Designing a minibinder against a DUF4249 family protein

The target is a DUF4249 family protein from a Gemmatimonadota bacterium: MGRIRHVCYVLAILVNCFGCQEVPLSSDLVSSPPESIIGYTLILRVTHNDGNPSNLSVGRAYAFSFAGQREVIIHGQYGQETLHQSVRWSYTTESYRATVTIDDVPFSHTYVLTFTSSDAGHFNYNGQFPGLAVWATGTFTITPN

The starting binder is: MSQEKYEKLKKKLAKLAKDVEEVKKGKASEEEKEKLIEKLEEFREEAEGYYFDPFPLADIAEYFIKKLL

Here is the predicted structure of the unmutated complex.
């Protein structure tokens, strides 16, 4: 019953994206990421997390609003208001994937987004903190601010 | 929650993480180990409501406590 763990290695899920998907019915279903994520909110829902981090994150939704080239607003879970902001992030694209890196020293966050539509898909998260490496997977959407 | 307190908690947790690494290397006495656990427990209380998304800061501290036990 290791259906989830074997795909949750650092990059395993990204390698196993096969063409079991049908022929796209829409021209935008080429699943290309936007060239910029500025002006969007990324909403993540964690579906699997069985590594070092607490299992409490499964079922949670997280939102990041990309307000500017050096600003991301990290919103709290469950309607909590948060004042936390990262001043450094990057966004790069490759085929059907985008990589968002948020540098919140001493934490480092990497989200690899695999788009299955123009505004949604699956993500793989890897986080680094001194003495701790964590991972999670789930689904995401992006929506205009 | 405040951004200023969040930044202070991040720095404190990073220092605690370094102390955990030193204990893992076998440098610390049992007394030092017990004191570190007490600091981590105090941090858990102080960090309530603060998150390193997707994880609460308190859960990271609990992880370090478990590594010391």
């Amino acid at each position: 019953m290791g259906r989830i763990r074997h795909v949750c290695y650092v990059l395993a899920i990204l390698v196993n994206c096969f063409g079991c998907q049908e022929v796209p019915l829409s021209s935008d279903l080429v699943s290309s990421p936007p060239e910029s994520i500025i002006g969007y909110t990324l909403i993540l829902r964690v579906t699997h997390n069985d590594g070092n981090p607490s299992n409490l994150s499964v079922g949670r939704a997280y939102a990041f609003s990309f307000a500017g080239q050096r600003e991301v607003i990290i919103h709290g879970q469950y309607g909590q208001e948060t004042l936390h902001q990262s001043v450094r992030w990057s966004y790069t694209t490759e085929s059907y994937r985008a990589t968002v890196t948020i540098d919140d020293v001493p934490f480092s966050h990497t989200y690899v987004l695999t788009f299955t539509s123009s505004d949604a898909g699956h993500f793989n998260y890897n986080g680094q903190f001194p003495g701790l490496a964590v991972w999670a997977t789930g689904t995401f959407t992006i929506t205009p601010n | 929650m405040s951004q200023e307190k969040y930044e202070k908690l991040k720095k404190k947790l990073a220092k605690l993480a370094k102390d955990v690494e030193e204990v893992k290397k076998g440098k610390a006495s049992e007394e030092e180990k017990e004191k570190l656990i007490e600091k981590l427990e105090e941090f858990r209380e102080e960090a309530e409501g603060y998150y390193f998304d997707p994880f609460p800061l308190a859960d990271i501290a609990e992880y370090f406590i478990k590594k010391l036990l």

All structures and binding effects described here are computed predictions, and none has been measured.

1. Binder Y63, in helix 3, rests against target N52 and L132. Does Y63L render the binder less effective at binding in the prediction? Result: Yes, less effective, and the starting design stays. The candidate has no reliable placement on the target. Leucine may be too short to cover the surface that the ring reaches.

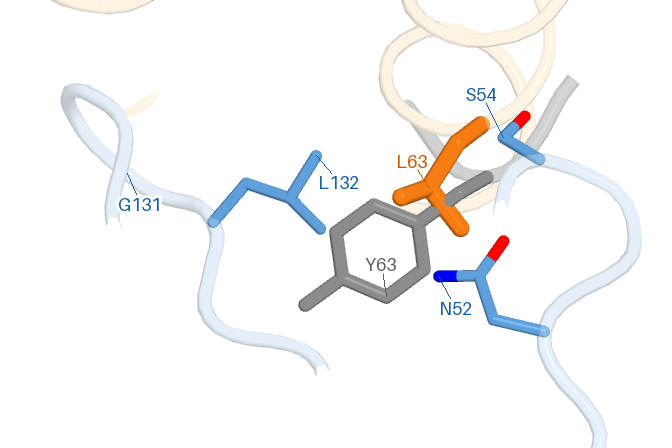
Y63L is shown with the old side chain in gray, the new one in orange, and target N52, S54, G131 and L132 in blue. In every panel, a dashed line is a polar contact in that particular model; the description keeps to bonds found in a majority of the models.

2. Binder K10 forms a salt bridge with target D104, binder L13 touches target F129, and binder F52 meets target F107 and H109. After K10N, L13Y and F52K, is the binder predicted to attach better? Result: No, it attaches less well. No dependable bound structure emerges. Losing the charge pair or the aromatic packing could matter, but the replacements cannot be judged separately.

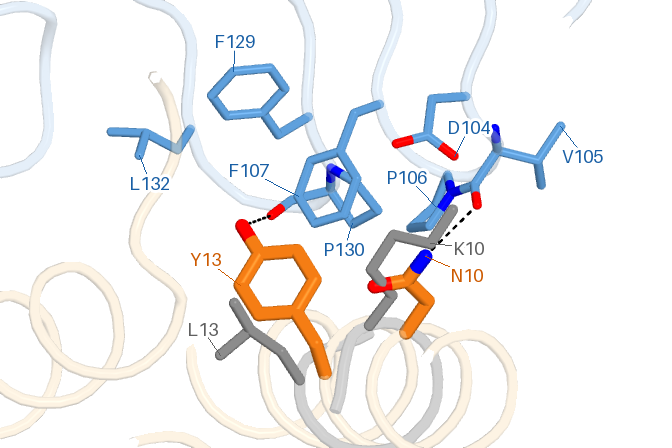
K10N and L13Y are shown with target D104, F107 and F129.

3. Binder K24, in helix 1, makes no lasting contact with the target. Does K24E hurt predicted binding? Result: No, it helps, and this candidate becomes the best design so far. The glutamate makes no lasting contact either, and binder P54 loses its backbone hydrogen bond to target Y62. The contacts do not explain the gain.

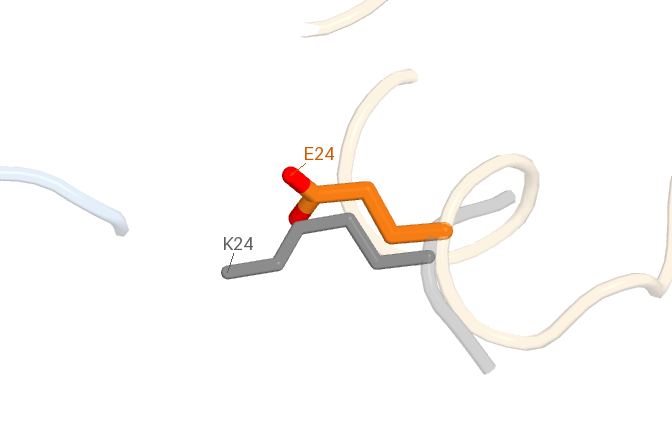
K24E is shown with no target residue close enough to draw.

4. Binder Y63 now touches target N52, P53 and L132. Is predicted binding lost with Y63F? Result: Yes, binding declines. Phenylalanine keeps target N52 and L132 but loses P53, while binder Y51 picks up target G76. Since only the hydroxyl is removed, its reach or polarity probably matters here.

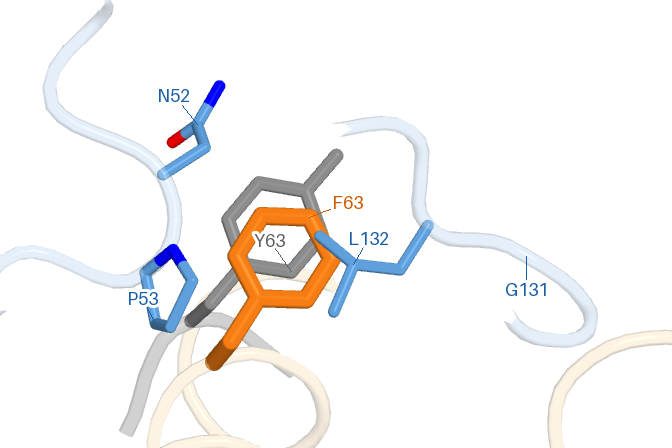
Y63F is shown with target N52, P53 and L132.

5. Binder Y6 hydrogen-bonds to target D104, and the binder's loop residue P54 sits against target V46, Y62 and Y125. Are Y6W and P54K predicted to make the binder less effective? Result: Yes, far less effective. The candidate cannot be placed with confidence. A charged lysine may suit that largely nonpolar patch poorly, though the tryptophan could also be responsible.

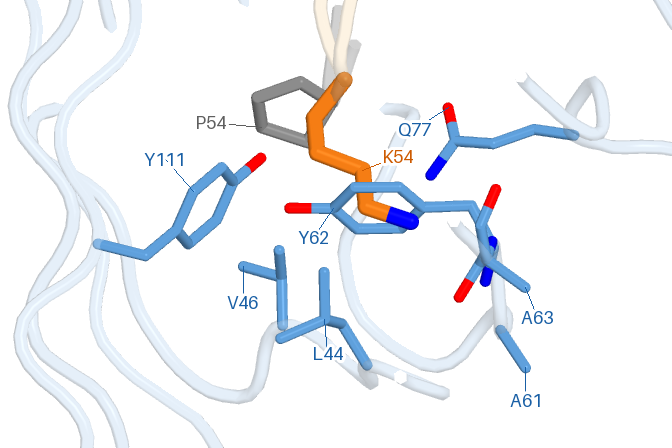
P54K is laid onto the earlier design's pose beside target V46, Y62 and Q77.

6. Binder F52 touches target F107 and H109, binder P54 meets target Y62 and Y125, and binder F64 covers target F129 and G131. After F52V, P54W and F64S, is the binder expected to attach better? Result: No, it attaches far less well. Its position on the target is uncertain. Removing two aromatic rings while adding bulk to the loop plausibly spoils the fit.

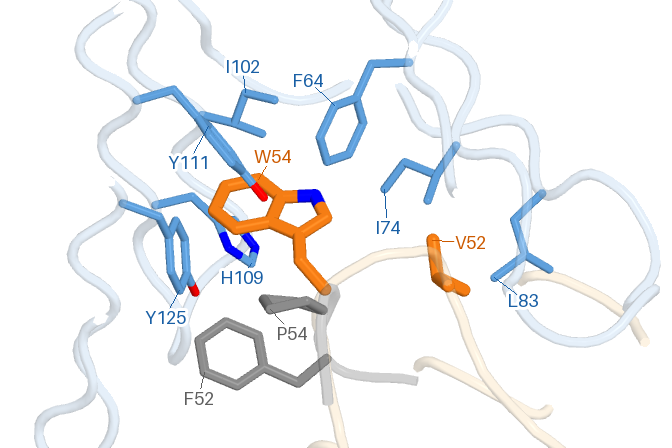
P54W and F52V are laid onto the earlier design's pose near target F64, H109 and Y125.

7. Binder Y6 touches target L83, Q85 and D104, binder E21 has no stable partner, and binder F55 lies against target P53 and V134. Do Y6R, E21M and F55I hurt modelled binding? Result: No, they help greatly, and all three are carried forward. The binder shifts on the target. Its R6 forms a salt bridge with target D104 and a hydrogen bond with Q85, its M21 reaches target P130 and G131, and its I55 settles against target N55, L56 and F107. Both charge pairing and new nonpolar packing may contribute.

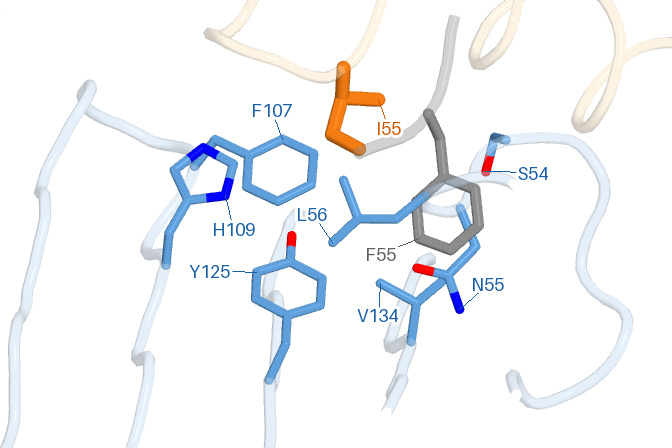
F55I is shown with target N55, L56, F107 and V134.

8. Binder P54 now meets target L56, Y62 and F64, while the binder's own F64 covers target F129 and G131. Is computed binding lost with P54I and F64L? Result: Yes, it declines sharply. The binder moves, and isoleucine keeps proline's partners and adds target Y125, but leucine holds no steady contact. The missing ring in helix 3 is a plausible cause, though it is not tested alone.

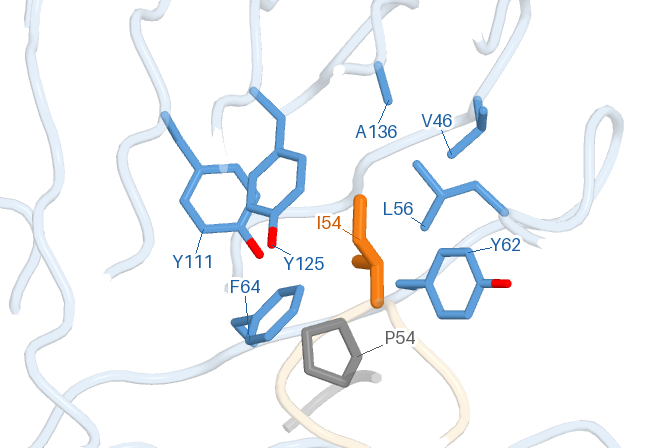
P54I is shown with target L56, Y62, F64 and Y125.

9. Binder L13 touches target F129, while binder Y51 and D53 hydrogen-bond to target Q80 and Q85, respectively. Are L13R, Y51R and D53T expected to render the binder less effective? Result: Yes, much less effective. No trustworthy arrangement of the complex appears. Placing a charge against target F129 may be costly, as may disturbing the loop's hydrogen bonds.

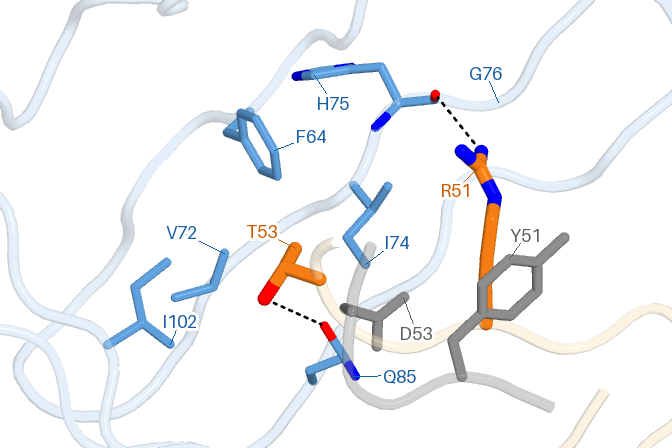
D53T and Y51R are shown with target I74, H75 and Q85.

10. Binder K10 pairs with target D104, and binder P54 rests on target L56, Y62 and F64. Would you say that predicted attachment improves after K10Y and P54F? Result: No, it is far worse. In a shifted pose, tyrosine hydrogen-bonds to target D104 and phenylalanine adds target I74, but binder M21 leaves target P130. The new contacts apparently cannot make up for the shift or the lost salt bridge.

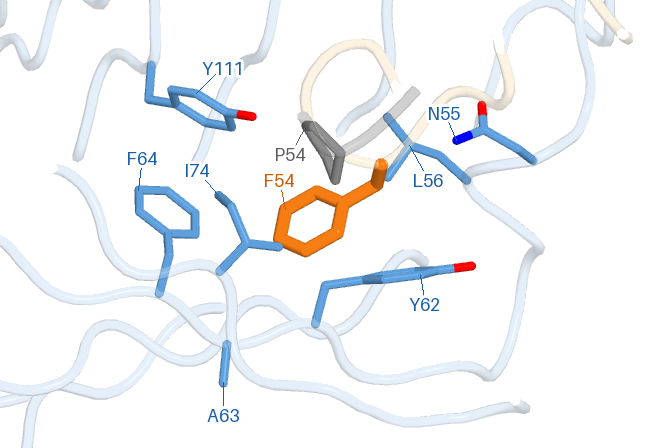
P54F is shown with target L56, Y62, F64 and I74.

11. Binder I55, in the loop, nestles against target N55, L56 and F107. Does I55F hurt predicted binding? Result: Yes, it hurts badly. Phenylalanine keeps those partners and adds target S54, H109 and Y125, yet the binder loop loses hydrogen bonds to target Q80 and H109. This reversal isolates the value of isoleucine in the present design and suggests that the larger ring displaces its neighbours.

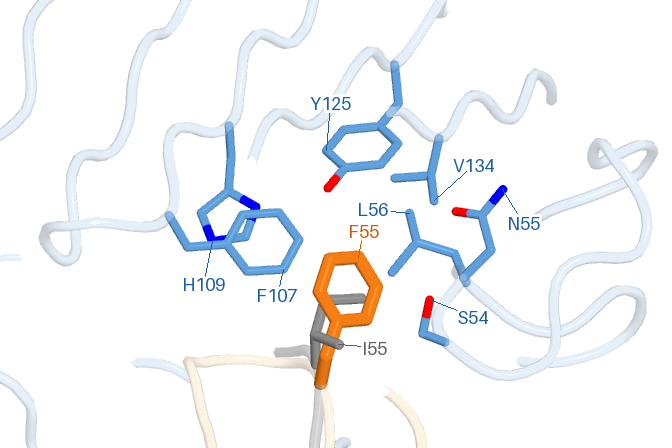
I55F is shown with target N55, F107, H109 and Y125.

12. Binder K67, in helix 3, hydrogen-bonds to the backbone of target G131. Is modelled binding lost with K67R? Result: No, it is roughly preserved, and the best design so far keeps lysine. Arginine makes the same bond, so either long, positive donor seems to serve.

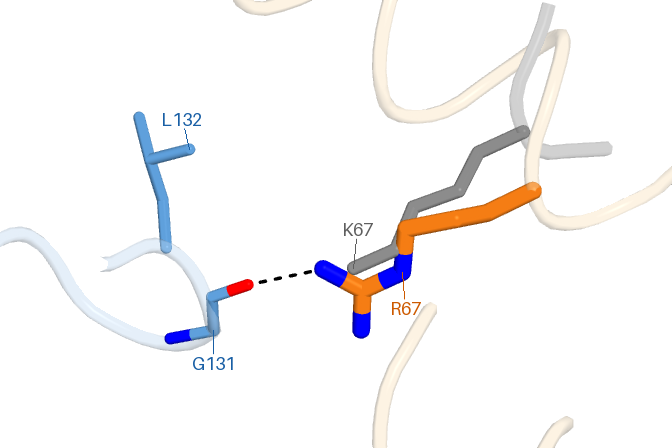
K67R is shown with target G131 and L132.

13. Binder M21, in helix 1, leans on target P130 and G131. Is M21Y predicted to make the binder less effective? Result: Yes, less effective. Tyrosine finds no lasting contact. Flexible methionine probably follows this target loop more easily than a rigid ring can.

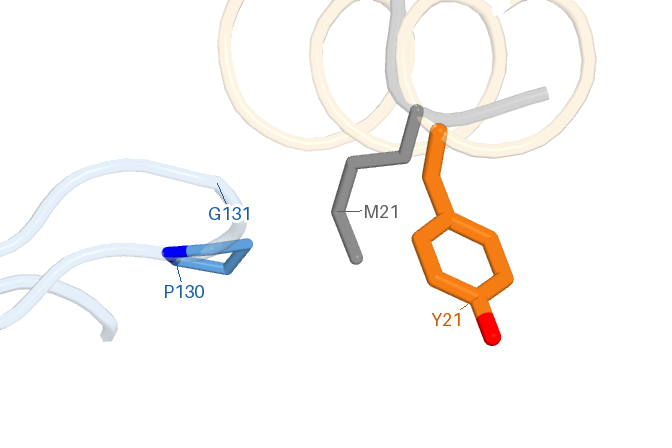
M21Y is shown with target P130 and G131.

14. Binder K10, also in helix 1, forms a salt bridge with target D104. After K10E, does the modelled binder attach better than before? Result: No, it attaches less well. Two negative side chains now lie close together, so repulsion probably replaces attraction.

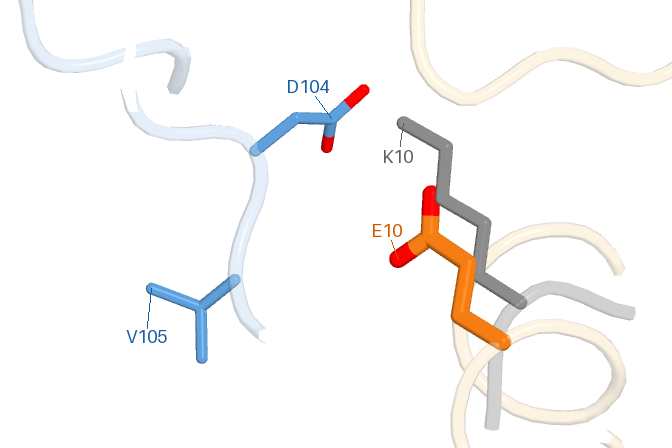
K10E is shown with target D104 and V105.

15. Binder L13 and A14 touch target F129 and P106, respectively. Do L13Y and A14V hurt computed binding? Result: Yes, they hurt it. Valine keeps target P106, while tyrosine trades target F129 for F107 and P130, hydrogen-bonding to the latter's backbone. Binder M21 loses target P130, which suggests crowding along helix 1.

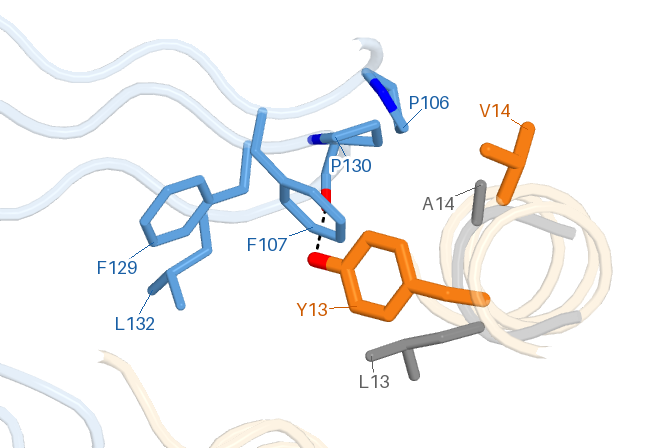
L13Y and A14V are shown with target P106, F107, F129 and P130.

16. Binder Y63 still lies across target N52, P53 and L132. Is binding expected to be lost with Y63R? Result: Yes, it declines. Arginine retains only target N52. Since leucine and phenylalanine also fall short, this site seems to prefer the ring and hydroxyl together.

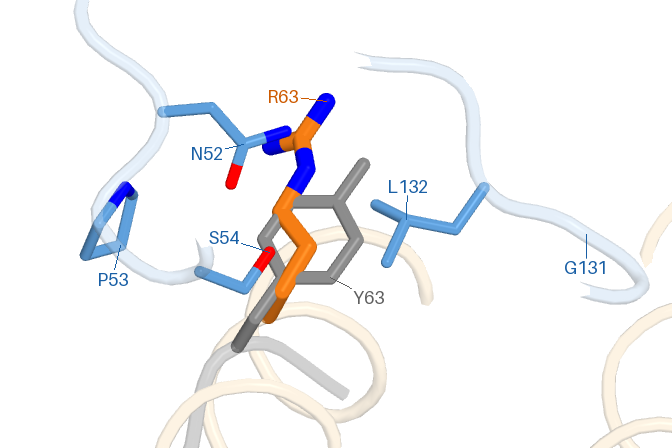
Y63R is shown with target N52, P53 and L132.

17. Binder E38, in helix 2, has no regular target contact. Binder D53 touches target I74, hydrogen-bonds to target Q85 and lies near the negative target D104. Do E38K and D53M render the binder less effective in the prediction? Result: No, more effective, and both join the best design so far. Methionine keeps the packing on target I74 and Q85 without the negative charge. Relief of repulsion is a likely reason, though binder K38, which gains no steady contact, could help through overall charge.

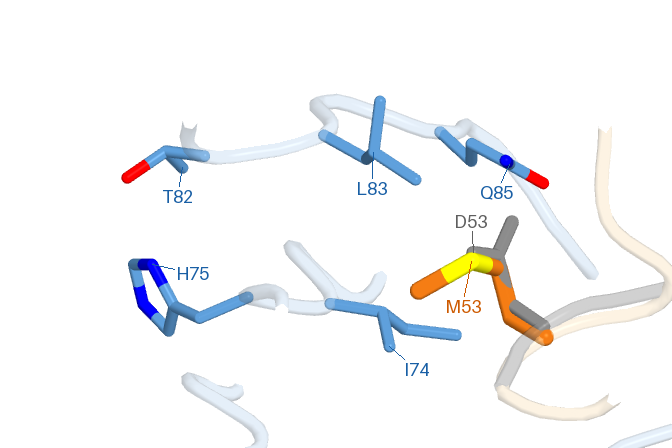
D53M is shown with target I74, L83 and Q85.

18. Binder P54 sits against target L56, Y62 and F64. After P54H, is the binder predicted to attach better? Result: Yes, it attaches better, and the replacement is kept. Histidine meets target Y62, F64 and I74 and hydrogen-bonds to the backbone of target A63. A compact ring that both packs and bonds may outweigh the loss of binder R6's salt bridge and of the loop's backbone bonds to target H109.

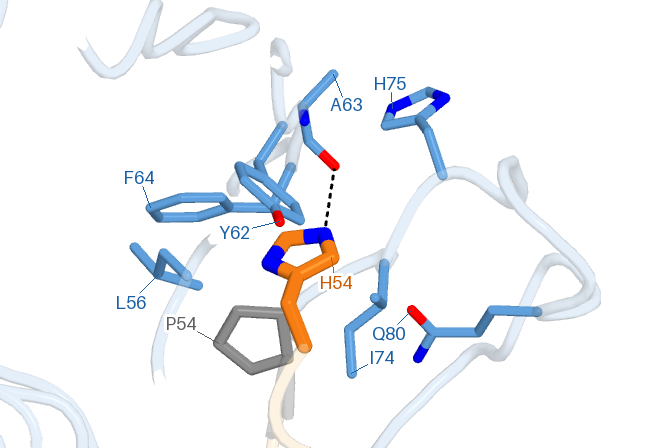
P54H is shown with target Y62, A63, F64 and I74.

The best design overall carries Y6R, E21M, K24E, E38K, D53M, P54H and F55I. Its interface is modelled with confidence, and it is predicted to bind far better than the start. Its sequence is: MSQEKREKLKKKLAKLAKDVMEVEKGKASEEEKEKLIKKLEEFREEAEGYYFMHIPLADIAEYFIKKLL

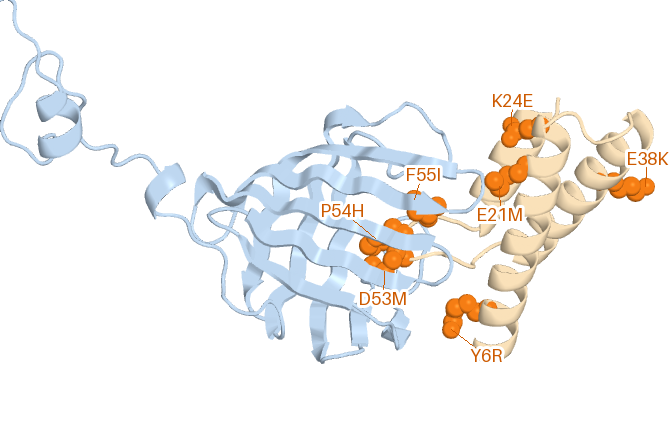
The final complex is shown with the target in pale blue, the binder in pale orange and the changed side chains as orange spheres.

What does this target want from a binder? In the binder's loop, the predictions favor aromatic F52 against target P106, F107 and F129, uncharged M53 against target F64, I74 and I102, hydrogen-bonding H54 beside target A63, and compact I55 against target N55 and F107. In helix 1 they favor positive K10 opposite target D104, with nonpolar L13 and M21 along target F129 to G131. In helix 3 they favor nonpolar I60 and F64 over target F129, Y63 against target N52 and L132, and lysine or arginine at 67. Single replacements support the choices at binder positions 10, 21, 54, 55, 63 and 67, while the rest depend on combined replacements or contacts alone.

The predictions disfavor negative charge near target D104, phenylalanine at binder position 55, tyrosine at 21, and giving up the tyrosine at 63. A larger side chain that touches more of the target can still lower predicted binding, so watch what its neighbours lose.